The target is a DinB superfamily protein from Desulfovibrionaceae.

Target sequence: MQASFISAQELVRAVLGVVGECFDGAQDRGAFLVPGQGGLLALLDGLSASQASTPVAGESIATHALHLAFSLDAFTDWIEGTRDKEYDWESSWTVSTVNEREWLAVRRRMADQAGRLREVIERRAPVDPEAAWSAAGVLAHTAYHLGAVQVKADVLSNGH

Starting minibinder: SKVFDPEEFKKMEKLYEKLFKLREKLNKLKDNGKDEEIIETAKEFIKTAEELSKLLGNDVLYKIAKVVVGAFIIFDPELLKKFLKSN

Folding the sequences together gives this model.
């Protein structure tokens, strides 16, 4: 019996599925989240600005969220084909506290970025090797920070 | 949801710091590193995430770590073969 091959489009759809899980969570079958578990957007929405500004094991959740939001812009530009822009990755880590207005703004920004990211991956990754590689990179980067934020949110919820 | 005592919290912090350093090392190695060092670092990254997952009481972070490693190597078939053989 010979194994079937999948198309580049089918592989990209799988990547998009896992990226979607990172932001939106898992309904039934997740790559890493349990059934019904919310993703990054739901997790951040459940936190106040004060909770997000409380450092846990180093950086606060707000720092992670702002760094991730910065990275989503950078990856989206790379995937779309804009690769001559300079990004100050060090400065993306410098904010540790947010007020409620700023916290709402970063959550809204990230929701918009998640949508745009998935659109450029779907369009560009099947036809541009650099976009495909960058799609894998942003998946890895986003999944890592989701894990970090989950750890820190668990600590805050349990009243260390 | 797990309640951490101070000793468990310190252990969690050390494991998280190690995990972050290993992830940074993987990111640097993927462009110009030797296959053997990439594989060793990837194994240590997954092992560290597994230890942290046991402390946290679920395997979500362990599964996340495997996705992270997979995303680094999915487009390099020779690296993938070496990684699977060494496991």
């Amino acid at each position: 019996m010979q194994a079937s091959f999948i198309s580049a489009q089918e592989l990209v759809r799988a990547v998009l599925g896992v990226v979607g899980e990172c932001f939106d969570g898992a309904q039934d079958r997740g790559a890493f989240l349990v059934p019904g578990q919310g993703g990054l957007l739901a997790l951040l929405d459940g936190l106040s600005a004060s909770q997000a500004s409380t450092p846990v094991a180093g950086e606060s959740i707000a720092t992670h969220a702002l760094h991730l939001a910065f990275s989503l812009d950078a990856f989206t530009d790379w995937i779309e084909g804009t690769r001559d822009k300079e990004y100050d990755w060090e400065s993306s880590w410098t904010v540790s506290t947010v007020n409620e207005r700023e916290w709402l703004a970063v959550r809204r920004r990230m929701a918009d970025q998640a949508g745009r990211l998935r659109e450029v991956i779907e369009r560009r990754a099947p036809v541009d090797p650099e976009a495909a590689w960058s799609a894998a990179g942003v998946l890895a980067h986003t999944a890592y920070h989701l894990g970090a934020v989950q750890v820190k949110a668990d600590v805050l919820s349990n009243g260390h | 949801s797990k309640v951490f005592d101070p000793e468990e919290f310190k252990k969690m912090e050390k494991l998280y710091e190690k995990l972050f350093k290993l992830r940074e090392k993987l990111n640097k190695l993927k462009d110009n590193g030797k296959d053997e060092e990439i594989i060793e670092t990837a194994k240590e990254f997954i092992k560290t995430a597994e230890e942290l997952s046991k402390l946290l009481g679920n395997d979500v972070l362990y599964k996340i770590a495997k996705v992270v490693v997979g995303a680094f190597i999915i487009f390099d078939p020779e690296l993938l073969k070496k990684f699977l053989k060494s496991n």

None of these binders was made or tested, so every structure and binding effect described here is a prediction.

The first candidate made two substitutions in the binder, Val60Arg and Leu84Lys, and predicted binding was greatly improved. Val60, on the binder's third helix, had rested against target Leu33. Arginine reached target Gln37 and Gln150 instead and formed a salt bridge with Asp154, polar partners that suit a long, positively charged side chain. Along the same helix, Val67, Val68 and Ala71 gained hydrophobic contacts. Position 84, on the fourth helix, had no lasting target contact either way, making arginine the likelier cause. This candidate became the reference, the design to build on and compare against.

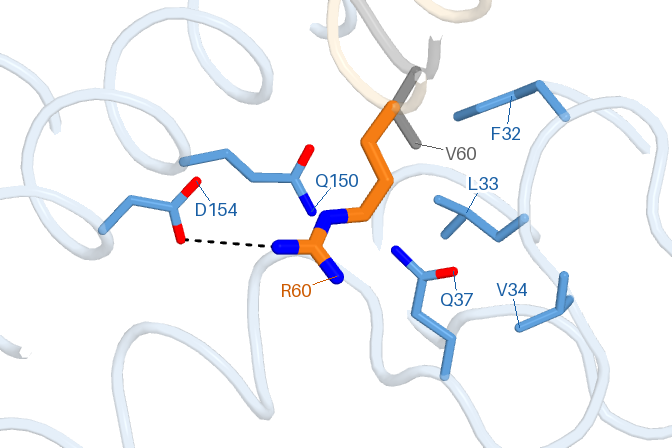
Val60Arg, with the old side chain in gray, the new one in orange, and target residues including Leu33, Gln37, Gln150 and Asp154 in blue. Only one of the repeated predictions is pictured each time, with dashes for its possible hydrogen bonds; only those that persist from model to model count as bonds in the text.

Next came Phe45Tyr with Asn58Ala, a pair that ranked far worse. In the reference, Phe45 on the second helix lay against target Tyr144, and Asn58, in a binder loop, grazed target Asp154. The model could not place this candidate reliably, so its contacts are unknown. Burying tyrosine's hydroxyl may have been costly, as may removing a polar group beside the aspartate.

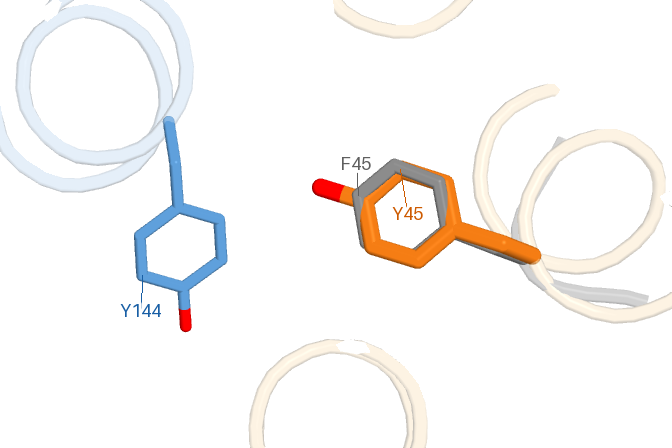
Phe45Tyr beside target Tyr144, overlaid on the reference pose.

Lys2Glu and Glu13Gln together were predicted to impair binding severely. The binder's Lys2 had made a backbone hydrogen bond to target Asn158, while Glu13, on the first helix, touched target Ala57. No dependable bound structure emerged. A backbone bond does not require lysine, so the old contacts offer little explanation.

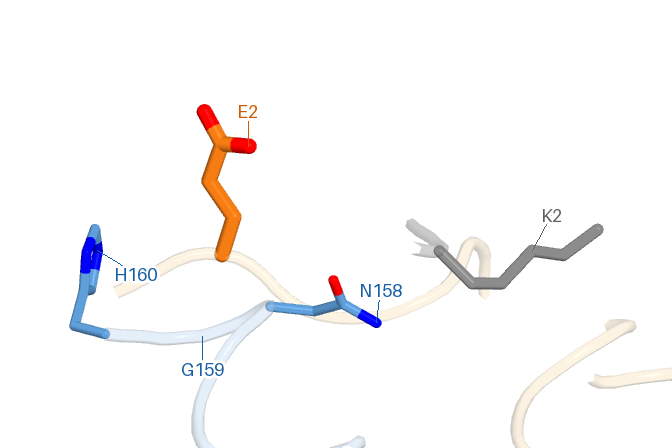
Lys2Glu near target Asn158, Gly159 and His160, overlaid on the reference pose.

With Val3His and Phe83Ile, predicted binding was reduced. Position 3, in the binder's opening loop, only brushed target Asn158 as either valine or histidine, and position 83 on the fourth helix had no persistent partner before or after. The contacts do not account for the decline.

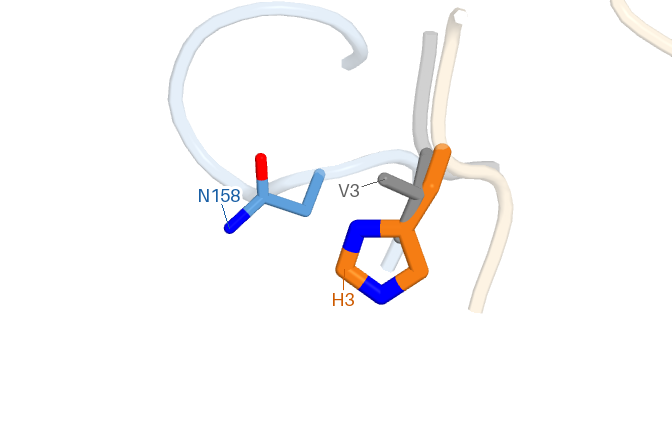
Val3His next to target Asn158.

The candidate carrying Lys2Tyr and Ala71Tyr was much less likely to bind, by the model. Tyr2 leaned on target Asn158 without the earlier backbone hydrogen bond. On the third helix, Ala71 had fitted against target Leu139 and Ala140, whereas tyrosine met Ala136, Gly137 and Ala140. Binder Phe20 gained a contact with target Trp93, but Leu61 lost target Val151, and Ile64 lost target Leu146 and Gly147. A bulky ring at such a close approach may have levered the helix away.

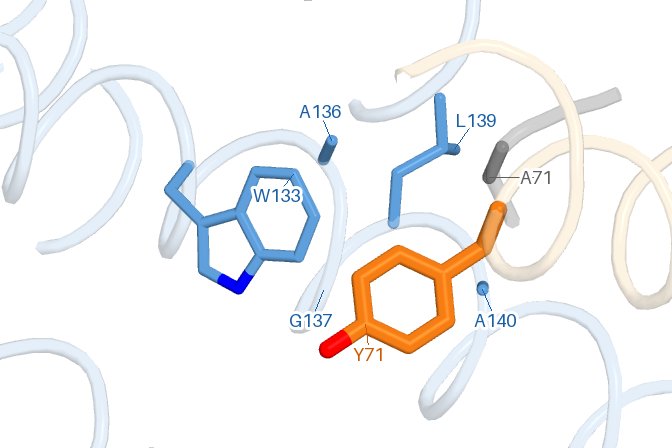
Ala71Tyr among target Ala136, Gly137, Leu139 and Ala140.

Swapping two phenylalanines through Phe4Leu and Phe45Leu gave a candidate that ranked worse. In the opening loop, position 4 traded its packing against target Val155 for a backbone hydrogen bond to His160. Leu45 no longer held on to target Tyr144, and binder Met12 and Val67 lost target Val155 and Val18, respectively. Leucine is still hydrophobic, but it probably lacked the reach of the rings.

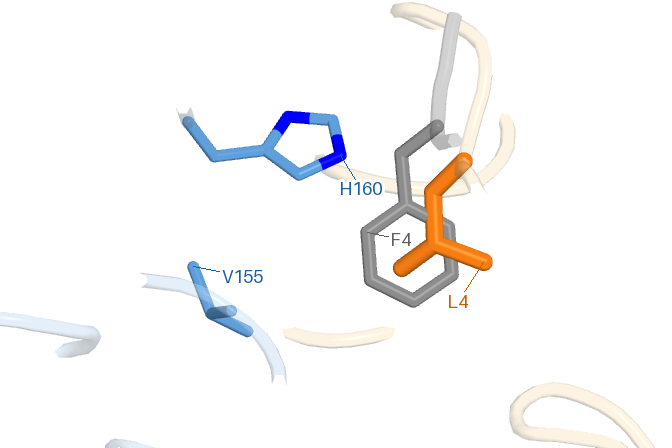
Phe4Leu with target Val155 and His160.

Lys2Phe plus Ala71Val was predicted to diminish binding sharply. Phe2 lay against target Asp154, and the backbone bond to Asn158 was gone. Val71 kept target Ala140 but exchanged Leu139 for Ala136. Binder Leu61 and Ile64 lost the same contacts as in the double-tyrosine candidate, suggesting that even valine crowded this spot, although position 2 changed both times too.

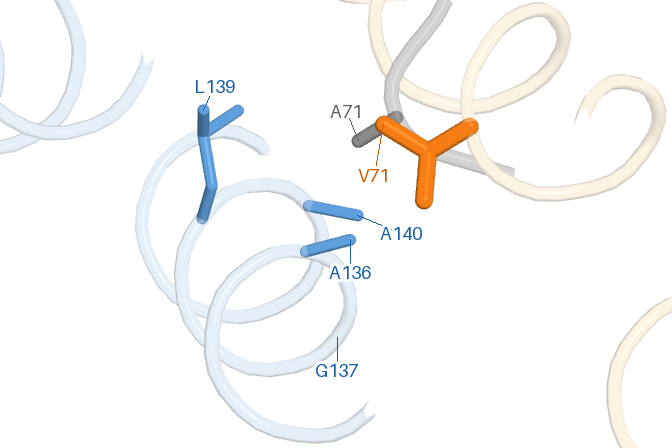
Ala71Val facing target Ala136, Gly137, Leu139 and Ala140.

The pairing of Ser1Thr with Phe20Leu ranked far worse. Both serine and threonine skimmed target Asn158, and position 20, on the first helix, stayed in marginal contact with target Tyr144. Binder Glu13 lost touch with target Ala57, but so small a change does not readily explain so large a drop.

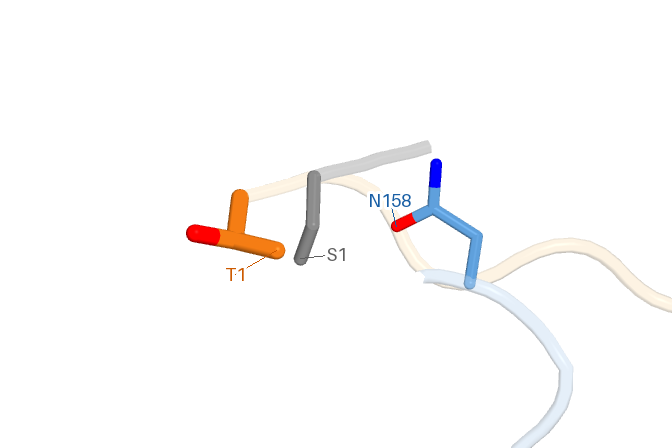
Ser1Thr beside target Asn158.

After Lys63Glu and Lys82Leu, predicted binding was essentially unchanged. Position 63 on the third helix lay against target Phe32 with either charge, perhaps because lysine and glutamate both offer the ring a stretch of hydrocarbon. Position 82 on the fourth helix had no stable target contact in either form. Neither substitution was kept.

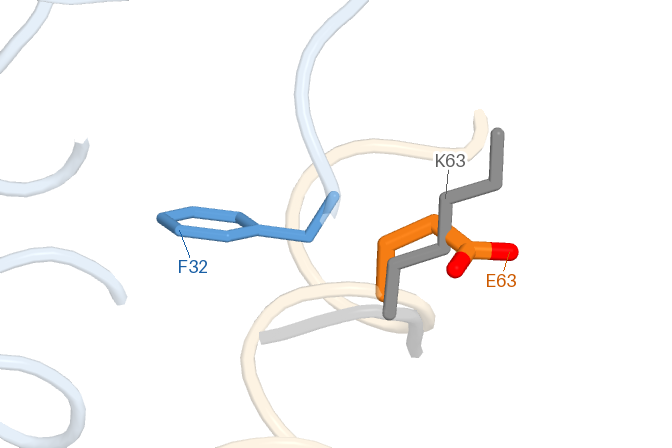
Lys63Glu against target Phe32.

Combining Arg60Ser with Ala71Ile greatly reduced predicted binding. The model found no trustworthy placement for this binder. Serine cannot form arginine's salt bridge with target Asp154, and isoleucine adds bulk where alanine had nestled against target Leu139 and Ala140. Either could have contributed.

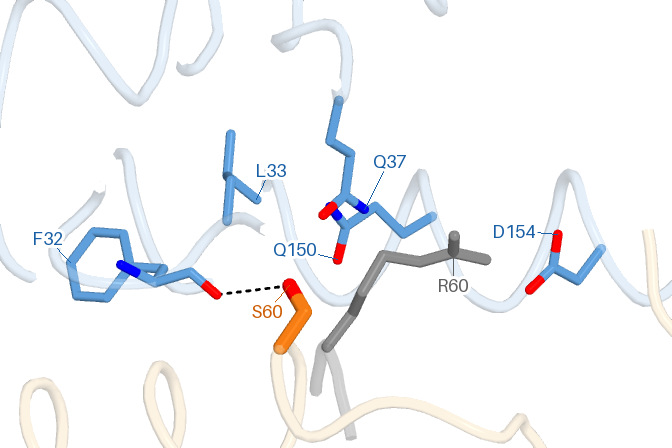
Arg60Ser near target Gln37, Gln150 and Asp154.

Arg60Ser appeared again, now with Ala71Val, and the candidate ranked worse than the reference. Ser60 hydrogen-bonded to target Gln150 and the backbone of Phe32, but the salt bridge was absent. Val71 touched target Ala136 and Ala140, while binder Ile64 lost target Gly147 and Val67 lost target Val18 and Leu139. This candidate differed from the previous one only at position 71, so its milder decline indicates that valine was better tolerated than isoleucine, plausibly because it is smaller.

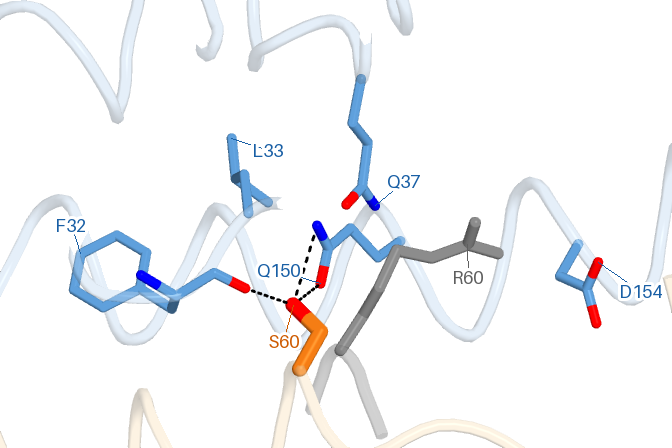
Arg60Ser with target Phe32, Gln150 and Asp154.

Phe45Ala and Leu80Met left the design far less likely to bind, by the model. Its position on the target was too uncertain to interpret. Leu80, on the fourth helix, had made no regular target contact, so suspicion falls on removing the ring that met target Tyr144. Either substitution might also have disturbed the binder's own fold.

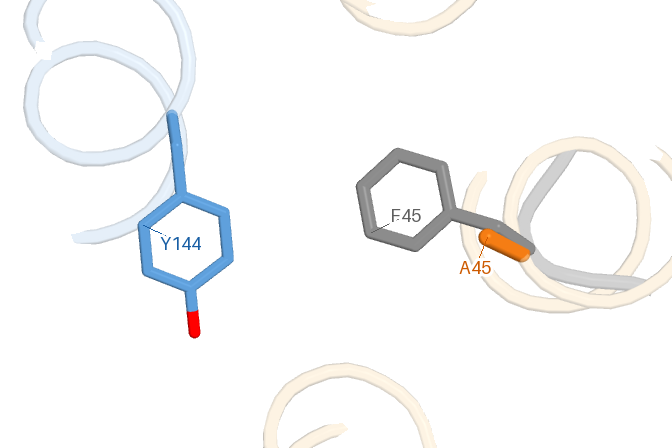
Phe45Ala beside target Tyr144, overlaid on the reference pose.

The next pair, Phe20Lys and Phe75Ala, was predicted to boost binding. Phe20 had only grazed target Tyr144, whereas lysine formed a salt bridge with target Glu59. In the loop after the third helix, Phe75 had touched target Leu11, Ala132 and Ala136, of which alanine kept only Ala136. The binder also shifted, bringing its Ile74, Asp76 and Lys82 against target Ala136, Trp133 and Trp78, respectively. Its Arg60 stayed on target Gln37 and Gln150, though without the bridge to Asp154. The new charge pair, the slimmer loop or both may have encouraged this seating. The candidate became the reference, carrying both substitutions forward.

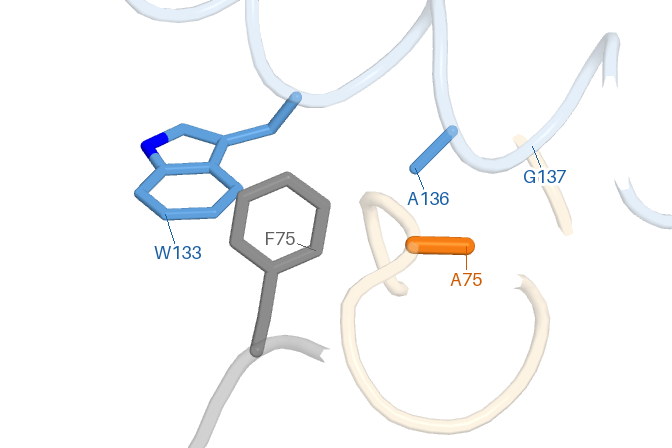
Phe75Ala near target Trp133, Ala136 and Gly137, with the earlier binder overlaid on the new pose.

Against this reference, Phe45Glu with Arg60Leu ranked far worse. Glutamate, a charged substitute for an aromatic ring, made no sustained contact with target Tyr144, and Leu60 kept target Gln150 but not Gln37. The binder moved, and although Val68 gained target Ala140, binder Leu52, Ile64 and Val67 lost target Val151, Gly147 and Leu139, respectively. A charge in a nonpolar spot and a nonpolar group among polar partners were both plausible mismatches.

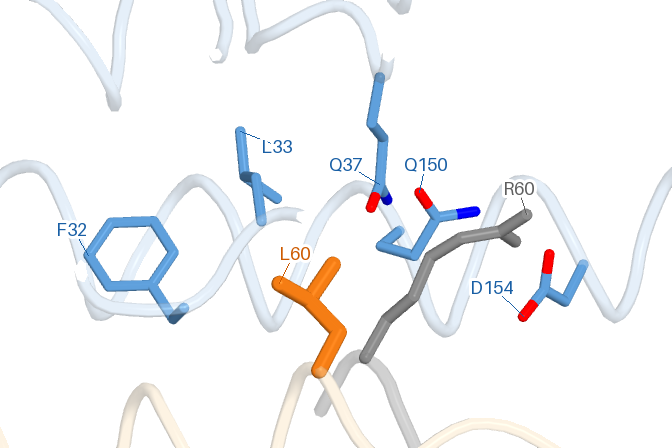
Arg60Leu with target Gln37, Gln150 and Asp154.

Introducing Arg23Ser and Asp76Leu was predicted to impair binding heavily. Arg23, on the first helix, had lain against target Tyr144, which serine is probably too short to reach. Asp76, in a binder loop, had packed against target Trp133, shared a backbone hydrogen bond with it, and hydrogen-bonded to Ser134. Leucine removed a possible repulsion from target Glu130, but also the side chain's capacity for hydrogen bonds. With no reliable complex for the pair, the cause remains open.

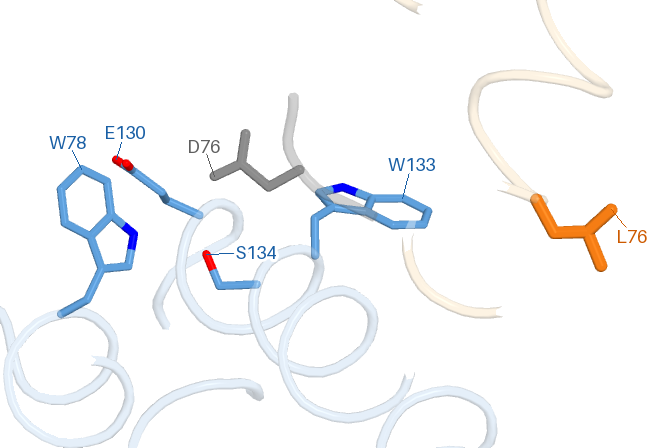
Asp76Leu near target Trp78, Glu130, Trp133 and Ser134, overlaid on the reference pose.

For Val3Leu with Leu56Ala, predicted binding was strongly reduced. Binder Val3 had scarcely reached target Asn158, while Leu56 on the second helix sat against target Val151. The model did not settle on a credible bound arrangement. Shortening Leu56 may have left a gap in the hydrophobic packing, though it was not tested alone.

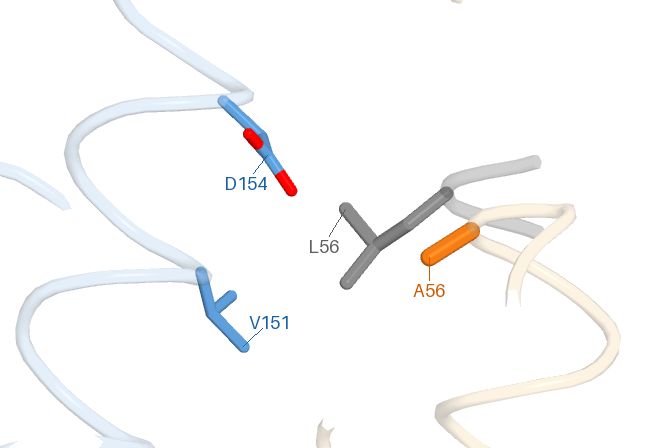
Leu56Ala beside target Val151 and Asp154, overlaid on the reference pose.

The best design overall combined Phe20Lys, Val60Arg, Phe75Ala and Leu84Lys. It ranked far better than the starting binder, and its interface was predicted with confidence.

Final sequence: SKVFDPEEFKKMEKLYEKLKKLREKLNKLKDNGKDEEIIETAKEFIKTAEELSKLLGNDRLYKIAKVVVGAFIIADPELLKKFKKSN

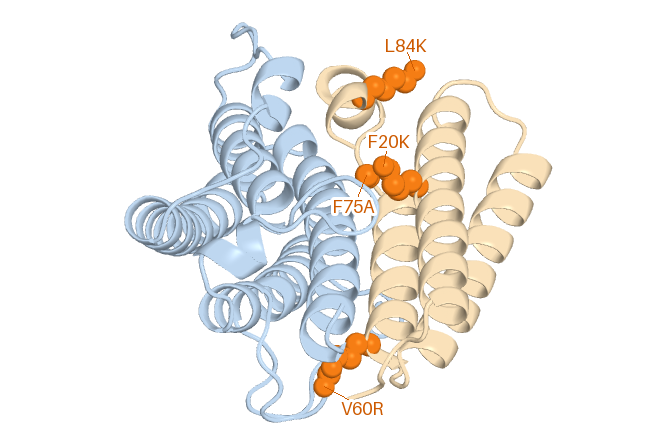
The final complex, with the target in pale blue, the binder in pale orange, and side chains that differ from the start as orange spheres.

For this target, the predictions favor a close-fitting hydrophobic face on the binder's third helix. Leu61, Ile64, Val67, Val68 and Ala71 covered target Phe32 and the helical stretch from Leu139 to Val151, and every candidate that enlarged Ala71 ranked worse. They also favor phenylalanine at binder position 45 and a long side chain at 23 against target Tyr144, leucine at 56 against target Val151, and an aromatic ring at 4 against target Val155.

Around that core, the predictions favor polar binder residues: arginine at 60 by target Gln37 and Gln150, lysine at 20 opposite target Glu59, and aspartate at 76 by target Trp133 and Ser134, with a small neighbor at 75. Binder position 63 appeared to accept either charge. The changes to avoid are adding bulk at 71, trimming the hydrophobic anchors, and replacing Phe45, Arg60 or Lys2. Because substitutions always came in pairs, these preferences for single positions remain inferences.